Target, a CdiI immunity protein domain-containing protein from Micromonosporaceae (possibly one domain of it): MTDIGSSGLPESLRARIAERSALSPIDKVRALLHGYVHDADSFDEVREELRDTAETSTLFLEQYLVALETILSEPQPEGTLLRLVAGDGNRGLDDPTDASAAAYLRRLLETLRSVIASAKG

Starting nanobody (VHH): QVQLQESGGGLVQAGGSLRLSCAASGRTFYIEFMGWFRQAPGKEREFVATVNLKDGSIVYADFVKGRFTLSRDNAKNMVYLQMNSLKPEDTAVYYCGAFEFSDDSSVPIPRLYWGQGTQVTVSS

The predicted pose of the binder on its target:
């Protein structure tokens, strides 16, 4: 973490950061998909926007990385992953299944790992 | 989509003054806080002063002790830091920060923006 030091941030700013950090893993993944994927024209655009964000701050990207890891490592009700990618991500999948949605989310996960690692290198 | 540009740094003798400026441009509607932070070599970036843009309240770090004054020009999306009674321990790169937090679905991820920084060096 290189963006904000541990010295006292003002209480109202800390409260806003804490509020957004307390979202559930599923809601964090929804936020990621809405922010970077929903309106993107290509995956290259997704990668570039994530890279741009990581260059200014990795604070929330690191949290979204953990949220993706959590969602992908735990069983989800049938259709959950498909609804995330097709709905919140606005991605038409050739094979509309949870397996295809999981593959998309793993690609996003690896991209997020890469841009965070590069920003910290 | 927010760019921050700092200016006003430099070399000054202890006891002197500097005025830092930060201009925010781009999509600034969702910025909720702006402020100044500083970083000395080998140290973490630390809070100096922030203004809450929704209510106008200003908070200073304890070490400021009335020596620095944050002000703003809302019409131009500018914040300023008037630094008086400078000490050698104030030597650092000073960064303007802008903090975007919105529950509006059109800006779903909070973002933290930093400028490139401006060097302040206070000689004894």

The site was largely helical, with hydrophobic target residues such as Leu13, Ile17, Tyr36 and Phe60 alongside the positively charged Arg16 and Arg20. The binder met these through CDR1 and CDR3, while its framework and CDR2 covered the target's Ile4, Leu9 and Pro10. Numbering is sequential along each chain, not by an antibody scheme, and all mutations are in the binder. Every structure was modelled, and every effect on binding was predicted from those models rather than measured.

The first mutant changed phenylalanine 33 to valine and arginine 111 to phenylalanine, and was predicted to bind more weakly than the starting design. In CDR1, Phe33 had rested against target Ser12, Leu13 and Arg16, while Arg111 in CDR3 only grazed target Tyr36 and Thr53. The mutant could not be placed reliably. Valine may be too small to cover the ring's patch, but either mutation could have been responsible.

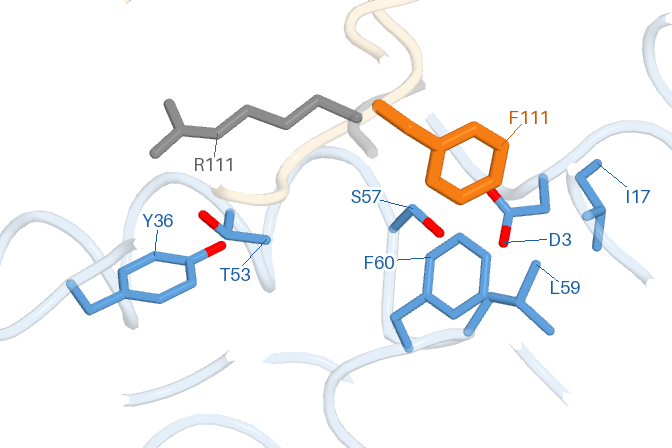
Arginine 111 to phenylalanine, with the old side chain in gray, the new one in orange and target residues, including Tyr36, Thr53 and Phe60, in blue. Each close-up shows one of several predicted models, with close polar atoms joined by dashes; the text follows the consensus of the predictions, so the two can differ.

With arginine 111 to proline alone, predicted affinity decreased. No dependable binding mode emerged, although the arginine's contacts had been light. Proline removes a charge and restricts the backbone, and either might have unsettled CDR3.

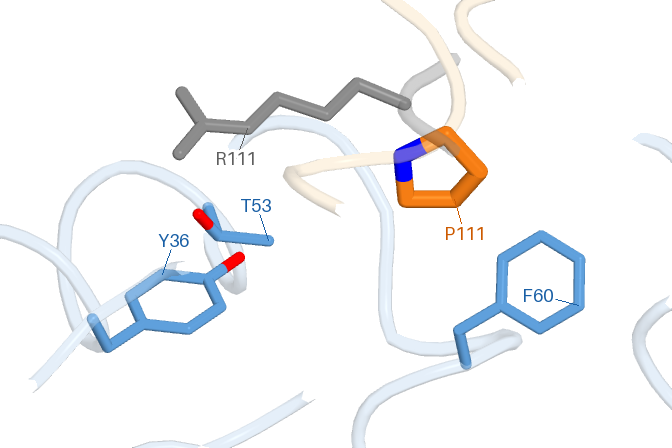
Arginine 111 to proline, near target Tyr36, Thr53 and Phe60.

Changing isoleucine 109 to valine left the prediction about level, and the starting design was retained. The shorter CDR3 side chain still met target Ala31 and Tyr64 and exchanged Tyr36 for Gly35, suggesting that the extra carbon contributed little.

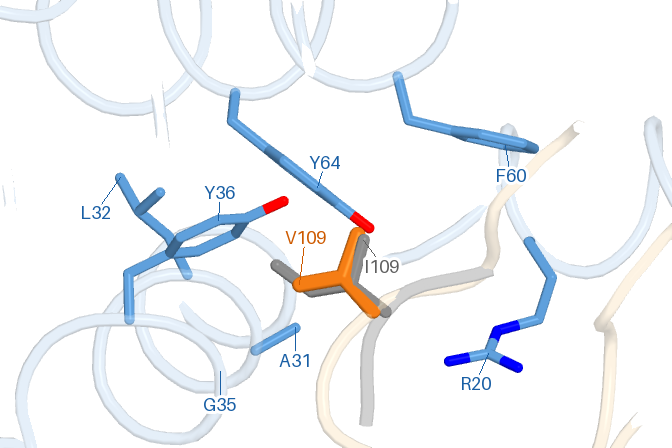
Isoleucine 109 to valine, among target Ala31, Gly35, Tyr36 and Tyr64.

Aspartate 103 to glutamine, paired with leucine 112 to serine, was computed to be unfavorable. In CDR3, Asp103 had formed a salt bridge with target Arg20, and Leu112 had lain against target Ile4 and Phe60. The mutant's placement was uncertain. Losing both a charge pair and a hydrophobic side chain plausibly outweighed any relief of repulsion between Asp103 and target Glu19.

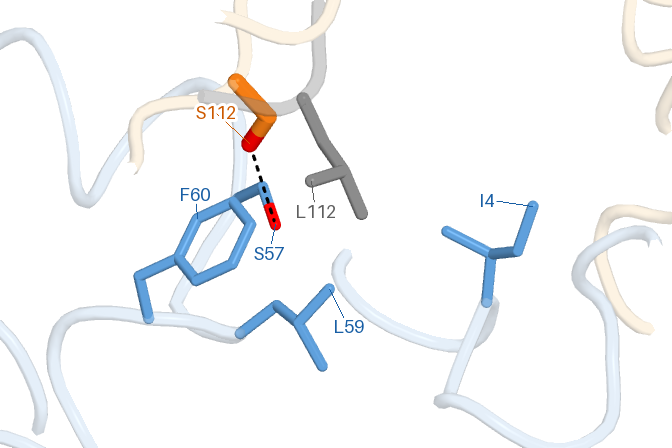
Leucine 112 to serine, beside target Ile4, Ser57, Leu59 and Phe60.

The mutant carrying serine 106 to threonine and isoleucine 109 to threonine came out ahead in the prediction and became the running best. Thr106 brushed target His34, where serine had made no lasting contact, and Thr109 sat on target Gly35 instead of Ala31, Tyr36 and Tyr64. Elsewhere, binder Phe101 reached target Arg20, and framework Arg45 hydrogen-bonded to the backbone of target Met1. The benefit may have come from CDR3 settling differently, and cannot be assigned to either threonine alone.

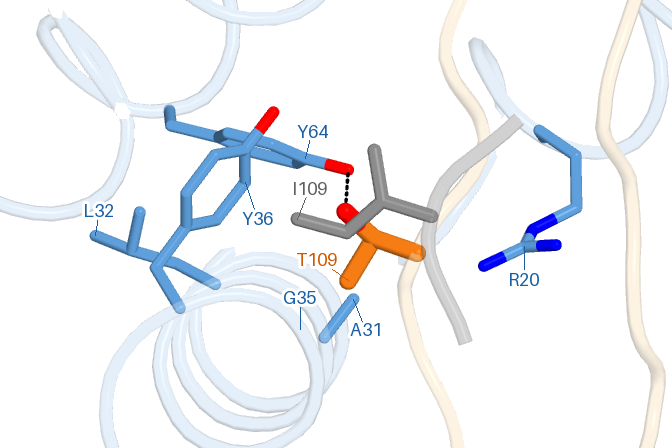
Isoleucine 109 to threonine, with target Ala31, Gly35, Tyr36 and Tyr64.

Phenylalanine 33 to leucine together with arginine 111 to lysine decreased predicted affinity. In the running best, Arg111 now hydrogen-bonded to target Tyr36 and the Gly35 backbone and formed a salt bridge with target Glu49. Lysine keeps the charge but lacks arginine's broad hydrogen-bonding group, and leucine lacks the flat ring that covered target Ser12, Leu13 and Arg16. Without a trustworthy model of the mutant, both explanations remained tentative.

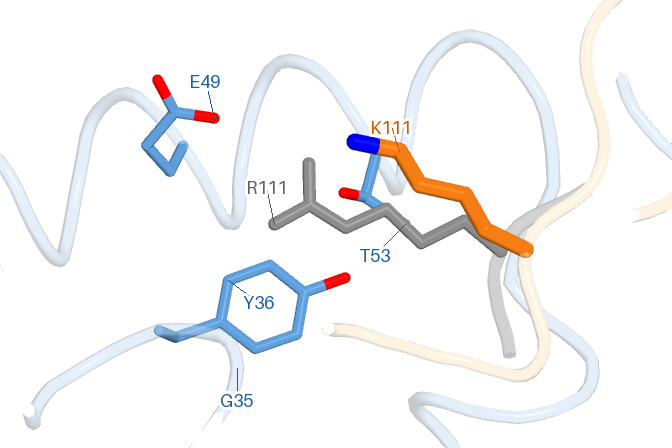
Arginine 111 to lysine, near target Gly35, Tyr36, Glu49 and Thr53.

Combining valine 107 to serine with arginine 111 to phenylalanine put the mutant behind in the prediction. Position 107 skimmed target His34 either way. Phe111 lay against target Tyr36 and Thr53 but could not reproduce the arginine's hydrogen bonds or salt bridge, the likelier source of the loss. Binder Thr109 gained contact with target Tyr36, while framework Arg45 and Trp114 lost hydrogen bonds to the target's N-terminal backbone.

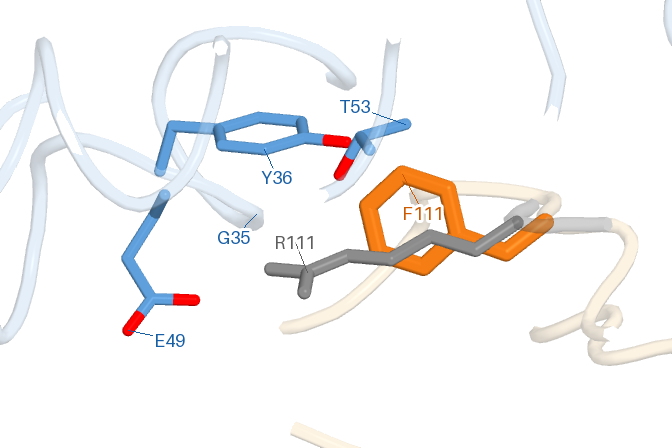
Arginine 111 to phenylalanine, with target Gly35, Tyr36, Glu49 and Thr53.

Proline 108 to isoleucine made little difference to predicted affinity and was not kept. The proline had no persistent contact in the running best, and isoleucine only just reached target Arg20. New packing of binder Thr109 on target Tyr36 may have offset the loss of the same framework hydrogen bonds.

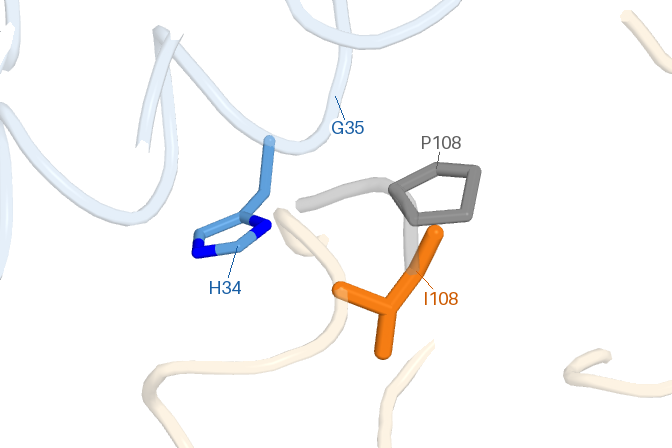
Proline 108 to isoleucine, beside target His34 and Gly35.

With phenylalanine 99 to tyrosine and proline 110 to aspartate, the binder was predicted to bind more tightly, and both CDR3 mutations were carried forward. Tyr99 kept target Leu13 and added Ile17. Asp110 preserved the proline's packing against target Arg20 and Phe60, adding a salt bridge to that arginine and a backbone hydrogen bond to target Tyr64. An acid beside an arginine is an attractive explanation, though it was not tested alone. Other contacts moved too: binder Phe101 gained target Phe60, and binder Ser105 and Pro108 reached target Arg30.

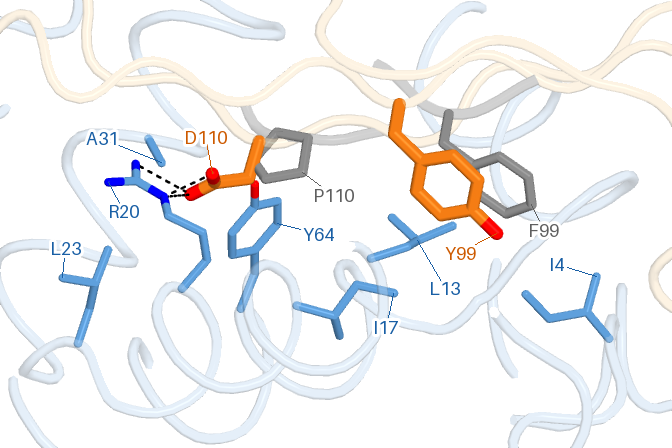
Proline 110 to aspartate and phenylalanine 99 to tyrosine, with target Leu13, Ile17, Arg20 and Tyr64.

Predicted affinity decreased on changing aspartate 103 to glutamate and proline 108 to threonine. Asp103 had bridged target Arg16 and Arg20, whereas the longer glutamate paired only with Arg20. Thr108 held target His34 but let go of Arg30. Binder Phe101 also came away from target Leu13 and Ile17, so the loop changes may have disturbed the central hydrophobic packing.

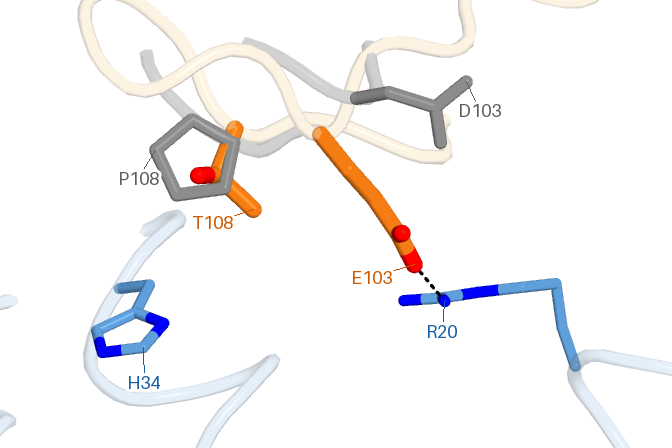
Proline 108 to threonine and aspartate 103 to glutamate, near target Arg20 and His34, with the old binder laid onto the new pose.

Glutamate 32 to tyrosine plus valine 107 to glutamine came out far behind in the prediction. Glu32 in CDR1 had formed a salt bridge with target Arg16, which a neutral tyrosine cannot make, while Val107 had hardly touched target His34. The lost charge seems the more probable cause, but there was no reliable complex to inspect.

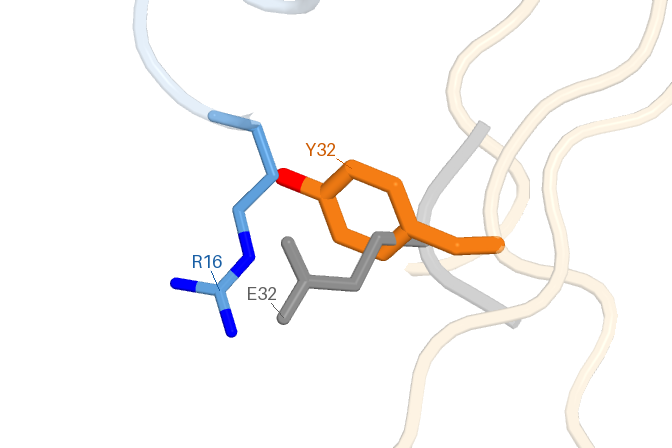
Glutamate 32 to tyrosine, beside target Arg16.

Serine 105 to aspartate and aspartate 110 to glutamate were together computed to be roughly neutral, so the running best stood. Position 105 bonded to target Arg30 through its backbone with either side chain. Glu110 retained the salt bridge to target Arg20 and still hydrogen-bonded to target Tyr64, suggesting room for either acid.

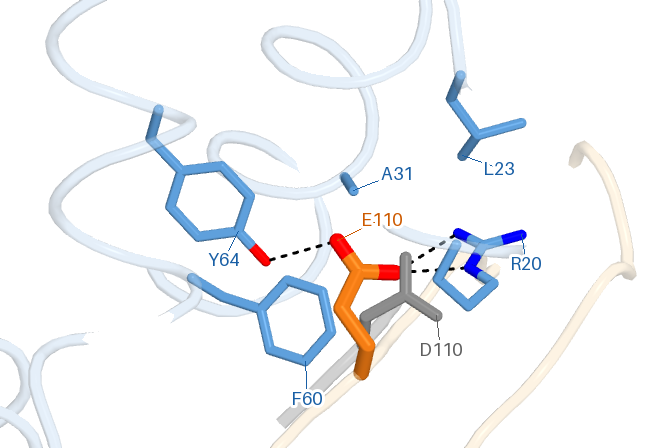
Aspartate 110 to glutamate, among target Arg20, Phe60 and Tyr64.

A mutant with aspartate 103 to leucine and arginine 111 to lysine was predicted to bind far more weakly. It could not be positioned with confidence. Leucine cannot replace the salt bridges to target Arg16 and Arg20, and lysine probably could not span the arginine's network with target Gly35, Tyr36, Glu49 and Thr53.

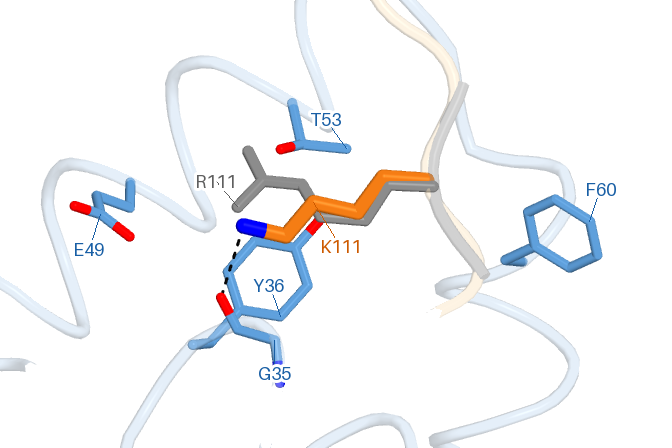
Arginine 111 to lysine, with target Gly35, Tyr36, Glu49, Thr53 and Phe60.

Leucine 112 to proline increased predicted affinity and joined the running best. The leucine had by now been resting on target Ser57, and proline met Thr53 instead. Binder Glu44, Arg45 and Thr50 gained contacts with target Thr2, Thr56 and Pro10, respectively, although Arg111 lost its hydrogen bond to target Tyr36. Proline may have stiffened the end of CDR3 in a shape suited to this surface.

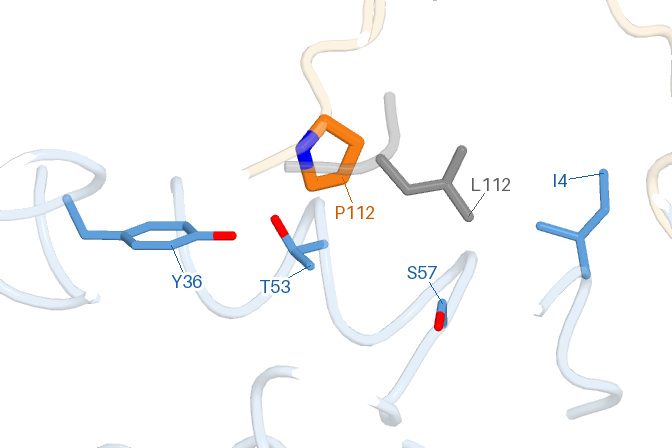
Leucine 112 to proline, near target Ile4, Tyr36, Thr53 and Ser57.

Leucine 53 to phenylalanine with aspartate 104 to glycine was computed to be strongly favorable, and both were kept. Position 53 in CDR2 made no stable contact before or after. Asp104 had made none either, but the backbone of Gly104 hydrogen-bonded to target His34. The binder shifted, bringing its Thr106 against target His38 and into a hydrogen bond with target Asp39, while its Asp103 gave up the salt bridge to target Arg16. Glycine's flexibility or the removal of a charge may have allowed this fit, though an indirect effect of Phe53 cannot be excluded.

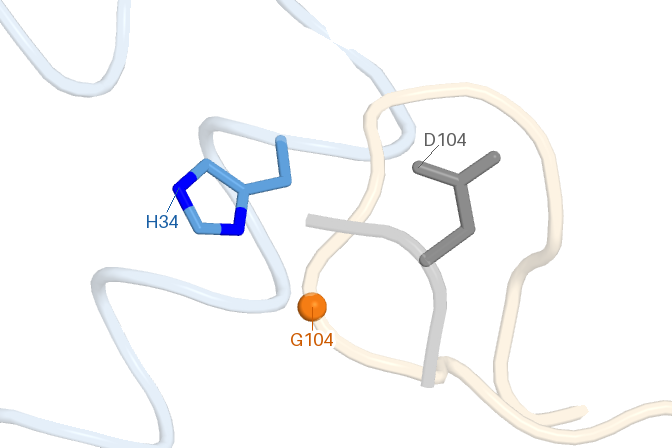
Aspartate 104 to glycine, beside target His34, with the old binder laid onto the new pose.

Threonine 50 to proline and asparagine 52 to leucine, both in CDR2, sharply decreased predicted affinity. Thr50 had leaned on target Pro10, and Asn52 had lightly touched target Ser12. No convincing complex was found. Proline may have distorted the strand leading into the loop, but its effect was not separated from the leucine's.

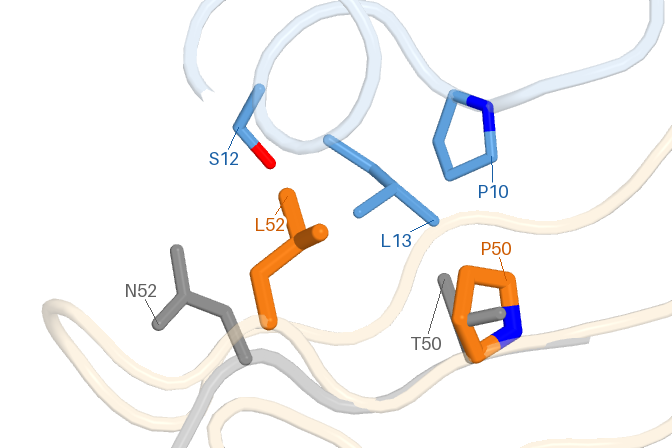
Threonine 50 to proline and asparagine 52 to leucine, near target Pro10, Ser12 and Leu13, with the mutant laid onto the earlier design's pose.

Changing phenylalanine 33 to histidine and tyrosine 99 to tryptophan was computed to be highly unfavorable. His33 kept target Leu13 but lost Ser12 and Arg16, while the bulkier Trp99 added target Leu9 to Leu13. Farther away, binder Thr106 lost target His38 and Asp39, and binder Pro112 lost target Thr56. A more polar ring beside a larger one may have altered how the whole binder sat.

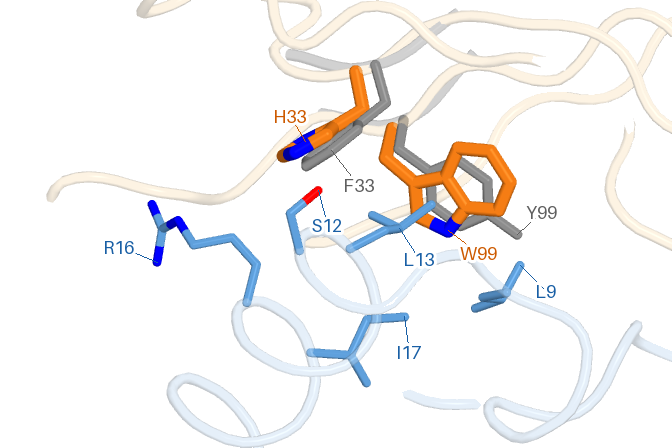
Tyrosine 99 to tryptophan and phenylalanine 33 to histidine, with target Leu9, Ser12, Leu13 and Arg16.

The best design overall, predicted to bind far more tightly than the start, carried Phe53, Tyr99, Gly104, Thr106, Thr109, Asp110 and Pro112: QVQLQESGGGLVQAGGSLRLSCAASGRTFYIEFMGWFRQAPGKEREFVATVNFKDGSIVYADFVKGRFTLSRDNAKNMVYLQMNSLKPEDTAVYYCGAYEFSDGSTVPTDRPYWGQGTQVTVSS

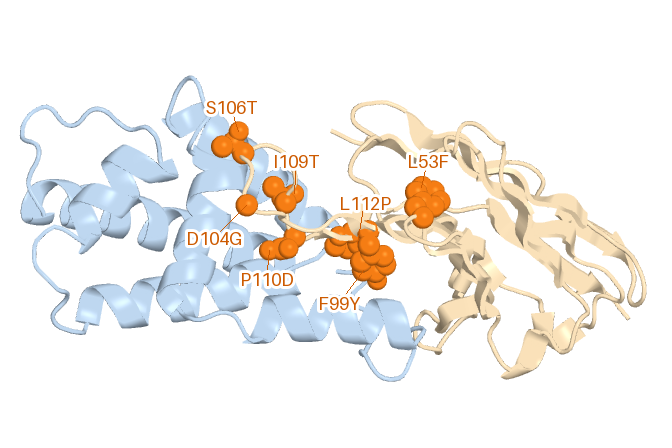
The final complex, with the target in pale blue, the binder in pale orange and the side chains that differ from the start as orange spheres.

In this confidently modelled interface, the predictions favored an aromatic core of binder Phe33, Tyr99 and Phe101 around target Leu13, with acids facing the neighboring arginines: Glu32 for target Arg16, and aspartate or glutamate at 110 for target Arg20. They favored arginine at binder position 111, which ended up paired with target Asp52 and hydrogen-bonded to target Thr53 and Thr56, followed by proline at 112. Binder Gly104, Thr106 and Thr109, each introduced alongside another mutation, suited the target stretch from His34 to Asp39. Framework Phe37, Phe47 and Trp114, never varied, covered target Ile4, Leu9 and Pro10.

The predictions argued against replacing binder Arg111, even with lysine, putting smaller or more polar residues at 33, removing the acid at 32, altering Asp103, or introducing proline at 50, tryptophan at 99 or serine at 112. Apart from proline at 111, all of these were tested in pairs, so the individual warnings remain inferences.